Side-chain swaps in a minibinder against a DUF3617 family protein

The surface covered by the binder was a patch of beta strands and adjoining loops on a DUF3617 family protein from Erythrobacteraceae, with nonpolar side chains lying among glycines and polar groups.

Target sequence: MVRERAVRLAFAAAAAFFAMSWPVAAQAPELAMLDQLDKGNWQLRLRTDGSQRSICVRTGRELIQIRHRQSGCSHFVVQDEPNEVTVQYTCRGDGYGRTTIRREGNALVQIRSQGIQGGAPFSLEGEARRTGAC

Starting binder, 74 residues: SEIEELFRMMEEAIKTDDPDLLIKFFLRALSYAKRGGVKEVKELIRRLMEIYKERDPMQYESPKDFYKYVEKLQ

Predicted structure:
């Protein structure tokens, strides 16, 4: 154990390990998990009120603004993991939302979203599943 | 009391800067306002607005908009 660590540190590769530990340059593309989702029509089924909604998914980002339909909102990535992302978005003059998307497969995600729209707080929880072509 | 619980939740959300706790506070506060607690909720939100205006101007808009929404419940 100690012997193996000393051998690893003594290698000329120590400088290569520093060069390879370039964490800023090694970051994956932002929200890469959403890029893995199958394109097509998805049905979002909300457990909170039983409602359902169709969403045409092209980039995966269509699943972020569940409550706010307008464009021009700013997005902040809060969590960006291989199977779970959290994005907070702000729509100036109409509130914000914070959406967590957890991947269970490329055609199935769990979505939680909460925030304020038009002054009214909201909390949504549900499942989105690809059902076919748009 | 329920208003005291709301006040403690608001204080914790401010202290921790936890957006999930803040939204839970807004949801519970709305529920209380709908059950006749509009006056008490407006007082809590006014205090939250004062704090955010000084410490976190980017988040001031949400409590301001909620305050206006609660006013319309009267």

From binder helix 2, Ile23, Phe26, Leu27 and Leu30 lay along the target's Gln114 to Phe122 stretch, and Asp20 hydrogen bonded to Gln114. Helix 4 added Phe66 and Tyr69. All structures and outcomes here came from computation, and none was measured in an experiment.

Mutant 1. With F26I, in helix 2, predicted affinity fell steeply from the starting design, the first baseline. Phe26 had rested against the target's Ile116 and Pro121, whereas the mutant could not be placed reliably. A shorter, beta-branched side chain probably could not cover both residues as the ring had.

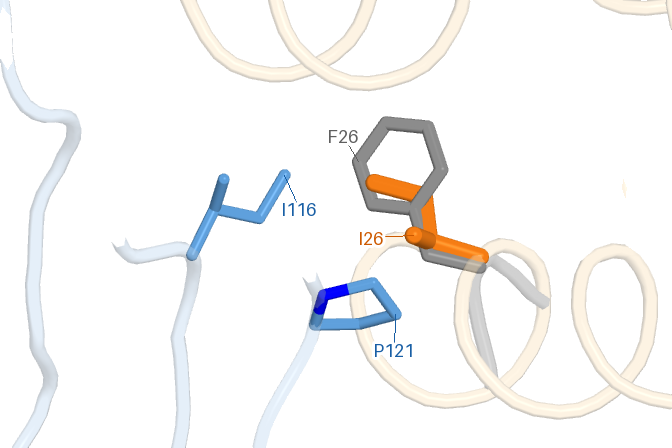
F26I overlaid on the earlier pose near target Ile116 and Pro121, with the old side chain gray, the new one orange and target residues blue. The close-ups each come from a single predicted structure, whose polar contacts are dashed; the discussion ignores those that don't recur across predictions.

Mutant 2. F26E scored below the baseline. Again no dependable binding mode emerged, so there were no new contacts to inspect. Glutamate would have brought a charge against the target's nonpolar Ile116 and Pro121, presumably shedding water without gaining a partner.

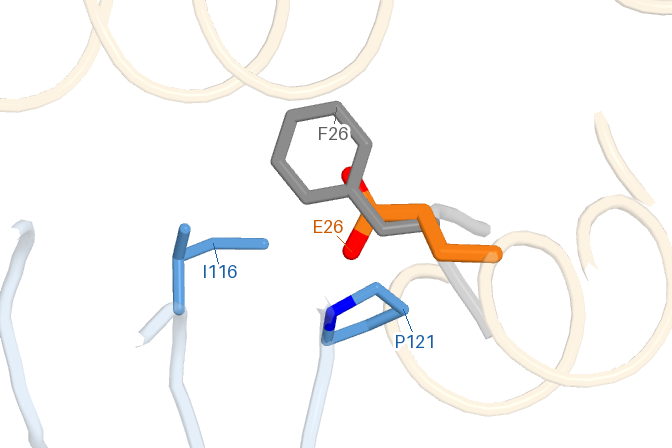
F26E beside target Ile116 and Pro121.

Mutant 3. F26Y left predicted affinity essentially unchanged. Tyrosine lay against target Ile116 and Pro121 just as phenylalanine had. Taken together, the swaps here suggested that the aromatic ring mattered and an added hydroxyl was merely tolerated. Phe26 stayed.

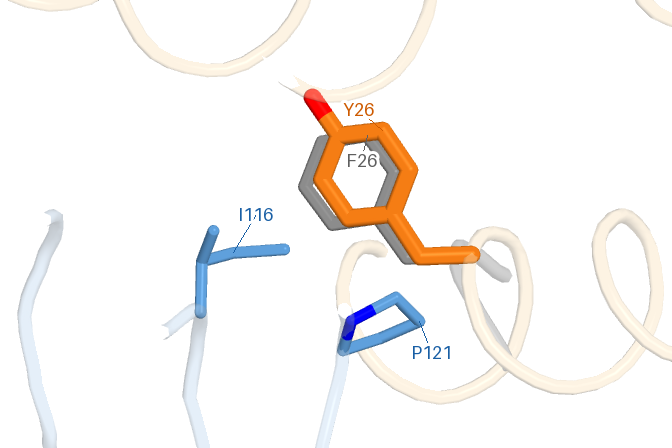
F26Y with the target's Ile116 and Pro121.

Mutant 4. One turn along helix 2, L30M scored about level with the baseline and was not kept. Both leucine and methionine touched target Pro121, so a flexible nonpolar chain of similar bulk seemed able to do the same job.

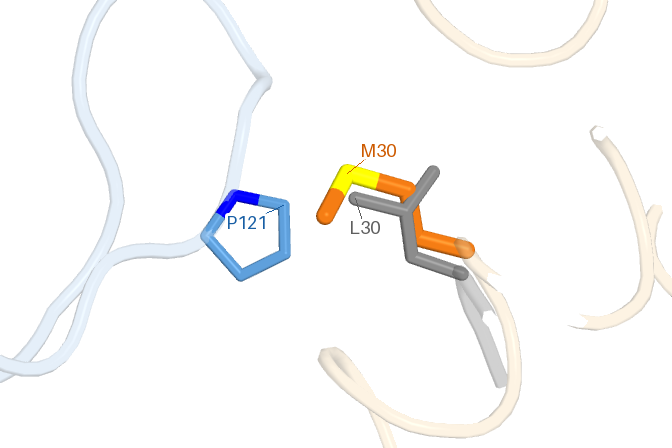
L30M next to target Pro121.

Mutant 5. In helix 4, F66W scored far below the baseline. Phe66 had been another of the binder side chains gathered around target Pro121, and with tryptophan the complex became uncertain. The larger double ring may not have fitted the available space.

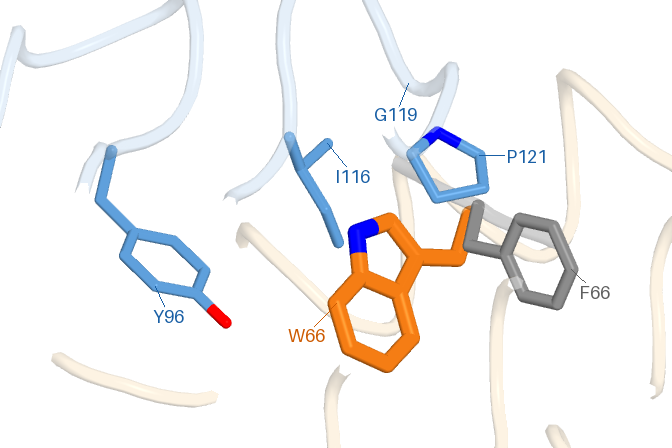
F66W superposed on the earlier pose, with target Tyr96, Ile116, Gly119 and Pro121.

Mutant 6. Predicted affinity fell sharply with F66M, and no convincing arrangement of the two proteins was found. Methionine is nonpolar but lacks a flat aromatic face, which often pairs well with a proline ring. Hydrophobicity alone was apparently insufficient for this contact with target Pro121.

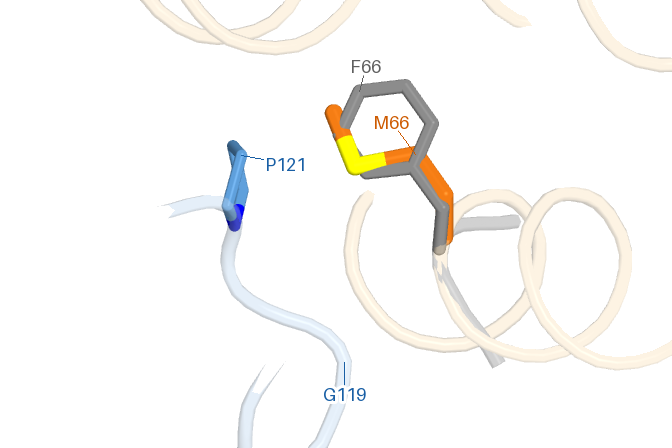
F66M near target Gly119 and Pro121.

Mutant 7. S62G, also in helix 4, raised predicted affinity and became the baseline. Serine and glycine alike only grazed target Tyr96 and Ile116, but binder Asp65 gained a hydrogen bond to the backbone of target Gly95. Removing the side chain may have let the helix settle closer, outweighing glycine's usual cost to helix stability.

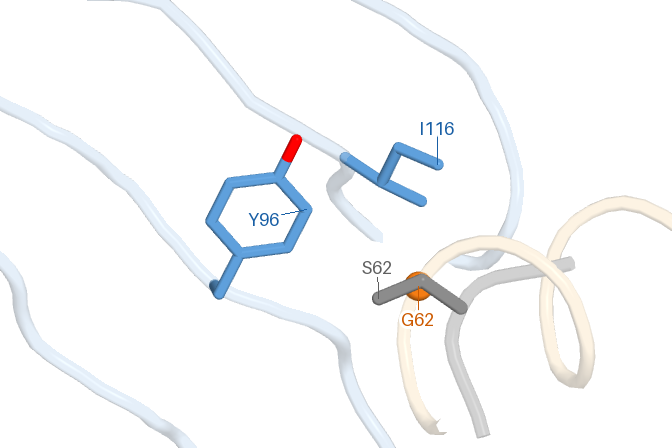
S62G with target Tyr96 and Ile116.

Mutant 8. L30V scored far below the new baseline. Valine still touched target Pro121, so the contacts did not explain the size of the loss. Unlike leucine and methionine, valine is short and beta-branched, and it may have packed less snugly or strained helix 2.

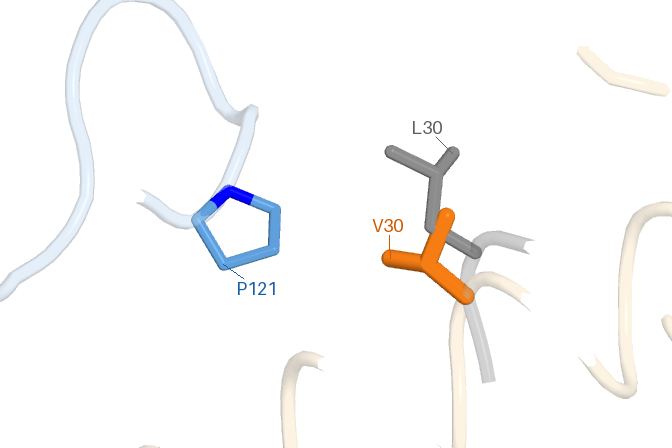
L30V beside the target's Pro121.

Mutant 9. F66H brought a large fall in predicted affinity. The binder's placement, previously with Phe66 against target Pro121, was no longer well defined. Histidine kept a flat ring, but one probably too small and polar to stand in for phenylalanine.

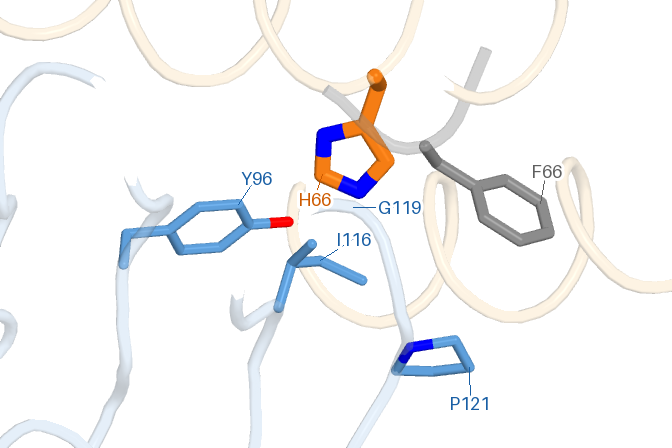
F66H among target Tyr96, Ile116, Gly119 and Pro121.

Mutant 10. With F66Y the design scored below the baseline. Tyrosine preserved the contact with target Pro121, and binder Glu61 even gained a salt bridge to target Arg92. Nothing in those contacts accounted for the loss, though the hydroxyl may have been harder to accommodate here than at binder position 26.

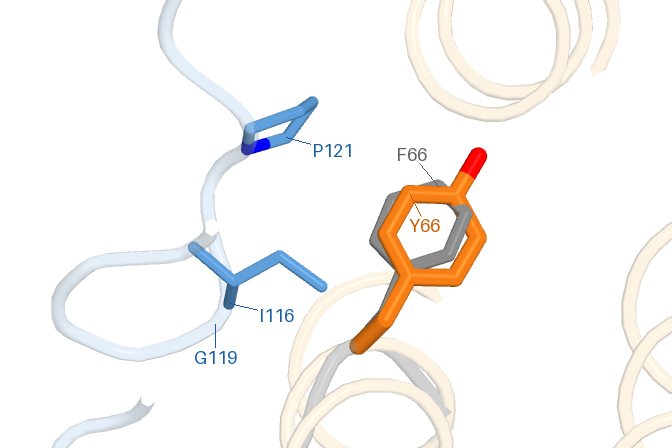
F66Y with target Ile116, Gly119 and Pro121.

Mutant 11. Further along helix 4, Y69H made no appreciable difference to predicted affinity and was not retained. Tyrosine had covered target Gly119 and Ala120, while histidine reached only Gly119. Binder Glu61 gained contact with target Arg92 and a hydrogen bond to the Gly93 backbone, but binder Asp65 approached the similarly charged target Asp94. Gains and losses may have cancelled.

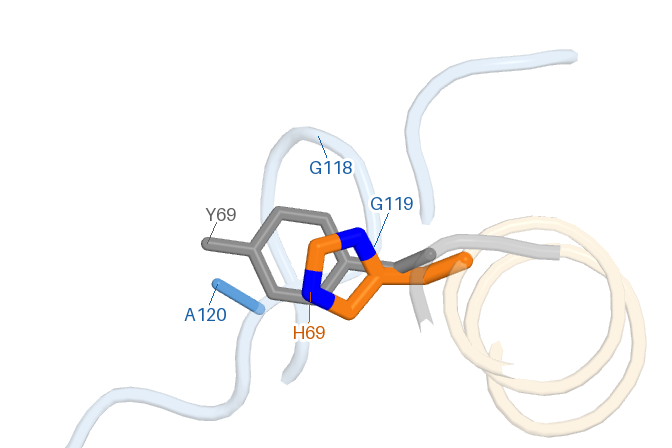
Y69H alongside target Gly118, Gly119 and Ala120.

Mutant 12. G62Q lowered predicted affinity. Glutamine made fuller contact with target Tyr96 than glycine had, but the hydrogen bond from binder Asp65 to the target's Gly95 backbone disappeared. This supported the idea that a side chain at position 62 held the helix away, and Gly62 remained.

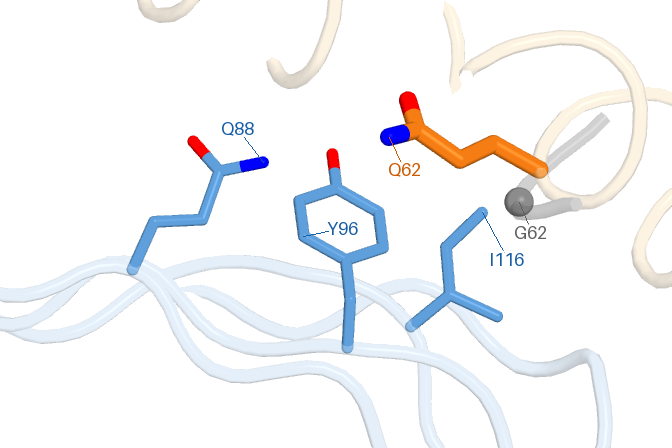
G62Q near target Gln88, Tyr96 and Ile116.

Mutant 13. The combination of P19L, I23Y and F66N scored far below the baseline. In helix 2, Pro19 had touched target Arg98 and hydrogen bonded through its backbone to Gln114, while Ile23 lay on target Gln114 and Gly115. The mutant had no trustworthy docked structure. Losing the Phe66 ring from target Pro121 was a plausible cause, but the three effects could not be separated.

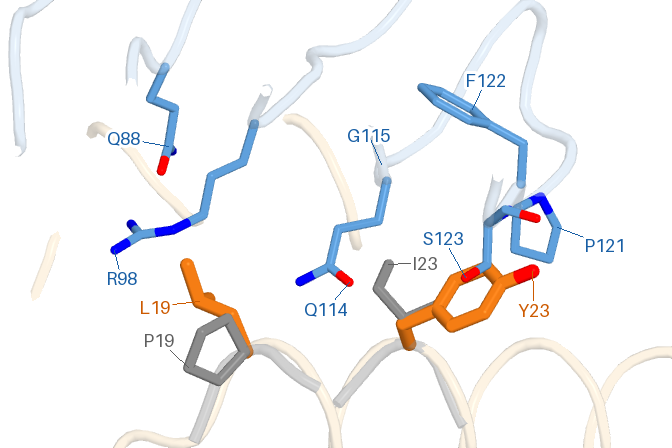
I23Y and P19L overlaid on the earlier pose, with target residues including Arg98, Gln114, Gly115 and Pro121.

Mutant 14. Predicted affinity rose with Y69N, which was carried forward. Asparagine gave up tyrosine's contact with target Ala120 but stayed against Gly119 and hydrogen bonded to its backbone. Binder Glu61 also engaged target Arg92 and Gly95 and bonded to the Gly93 backbone. Glycine-rich loops leave their main chain accessible, so both sets of interactions may have helped.

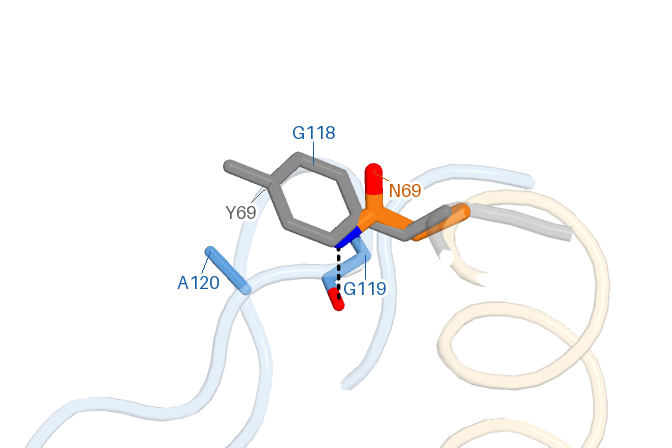
Y69N beside target Gly118, Gly119 and Ala120.

Mutant 15. Together, P19S, F66Y and N69R sent predicted affinity sharply down. The old residues had met target Arg98, the Ile116 and Pro121 pair, and Gly119, respectively, and the new ones could not be located with confidence. F66Y had already been unfavorable alone, and losing the asparagine's hydrogen bond could have added to the cost, but each swap's share was unknown.

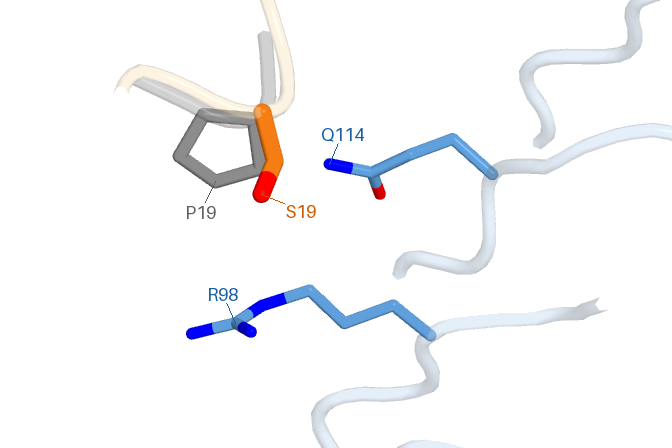
P19S superposed on the earlier pose, with target Arg98 and Gln114.

Mutant 16. A design carrying I23M, M58L and N69Q scored far below the baseline. Binder Met23 kept isoleucine's partners and added target Pro121. In helix 4, where Met58 had only brushed target Ser74 and Thr90, leucine met Phe76 and bonded through its backbone to Thr90. Binder Gln69 still touched target Gly119 but lacked the hydrogen bond. That loss may have contributed, although the contacts gave no clear account of so large a fall.

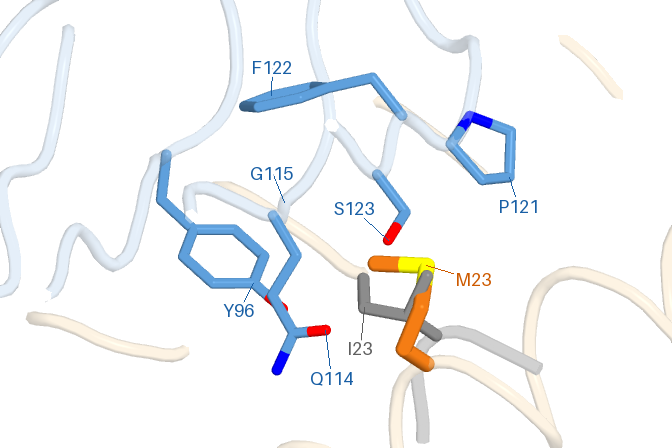
I23M with target residues including Gln114, Gly115 and Pro121.

Mutant 17. P19F scored above the baseline and replaced it. Proline had leaned only on target Arg98, whereas phenylalanine spread across Tyr96, Arg98, Gln114 and Gly115. Binder Pro63 also came against target Tyr96. The broad ring probably covered strand surface that proline could not reach, including the space over a glycine.

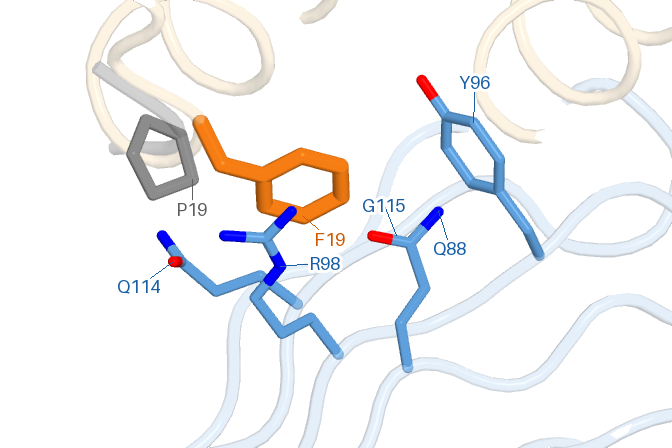
P19F among target Gln88, Tyr96, Arg98, Gln114 and Gly115.

Mutant 18. With the reversion N69Y, predicted affinity fell. Tyrosine regained target Ala120 but gave up the hydrogen bond to the Gly119 backbone, and binder Glu61 and Asp65 both lost their packing against target Gly95. Asp65 also moved away from the negative charge of target Asp94, but that relief seemed too small to compensate. The baseline kept Asn69.

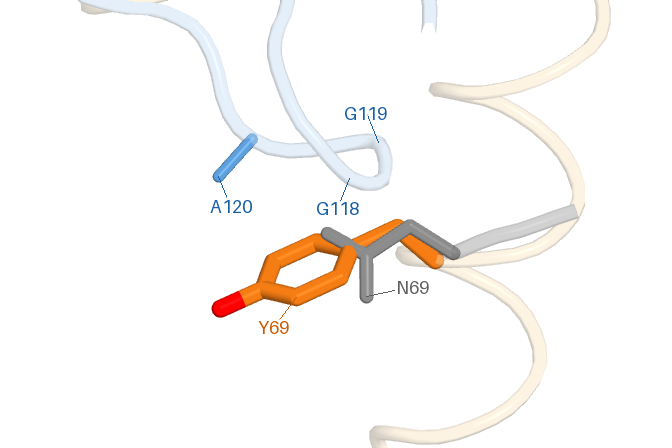
N69Y next to target Gly118, Gly119 and Ala120.

Mutant 19. P63S, K64R and N69Y, all in helix 4, together raised predicted affinity and were kept. Ser63 lost proline's contact with target Tyr96, neither residue at position 64 touched the target consistently, and Tyr69 again traded the hydrogen bond for packing across target Gly119 and Ala120. Elsewhere, binder Ile23 and Met58 reached target Tyr96, and Met58 also met Gln88. Binder Asp20 lost its bond to target Gln114, and binder Glu61 left target Thr90 and Arg92. Since N69Y alone had scored below the same baseline, one or both of its companions probably helped indirectly, perhaps by reseating the helix.

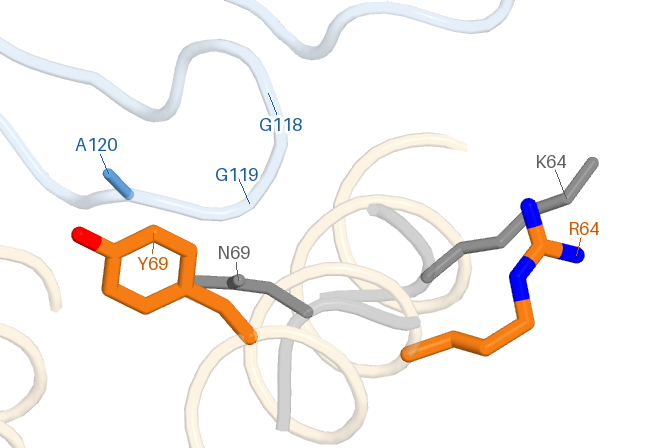
N69Y and K64R, with target Gly118, Gly119 and Ala120.

Mutant 19 was the best design overall, with a confidently modelled interface and a predicted affinity far above that of the start. It carried P19F, S62G, P63S and K64R, with position 69 back at its original tyrosine.

Final sequence: SEIEELFRMMEEAIKTDDFDLLIKFFLRALSYAKRGGVKEVKELIRRLMEIYKERDPMQYEGSRDFYKYVEKLQ

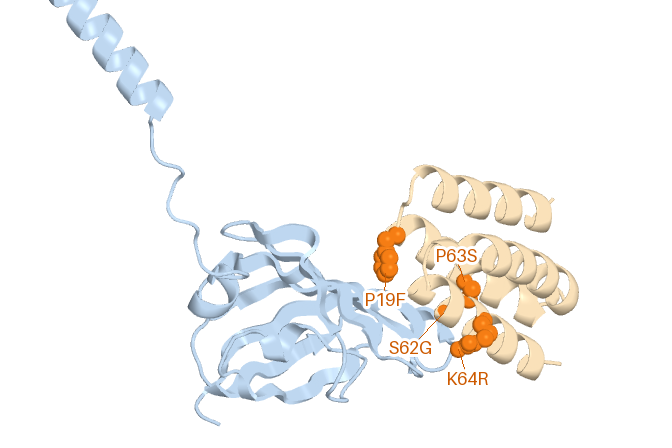
The whole final complex, with the target pale blue, the binder pale orange and side chains that differ from the start as orange spheres.

The predictions favored a closely fitted nonpolar cluster around target Pro121 and neighboring Ile116, supplied by binder Phe26, Leu27, Leu30 and Phe66. Position 26 accepted phenylalanine or tyrosine, and position 30 leucine or methionine, while nothing tried at 66 matched phenylalanine. A second patch, around target Tyr96, Arg98 and Gln114, favored phenylalanine at binder position 19. Binder Ile23, Met58 and the hydrogen-bonding Gln59 also met Tyr96 in the final model, though none was tested alone.

Along helix 4, the predictions preferred glycine at 62, and the choice at 69 depended on context: asparagine, bonding to the target's loop backbone, scored above tyrosine in direct comparisons, yet the best design held tyrosine alongside Ser63 and Arg64. They argued against beta-branched residues at 26 or 30, a negative charge at 26, a bulky side chain at 62, and changes to the size or polarity of the ring at 66.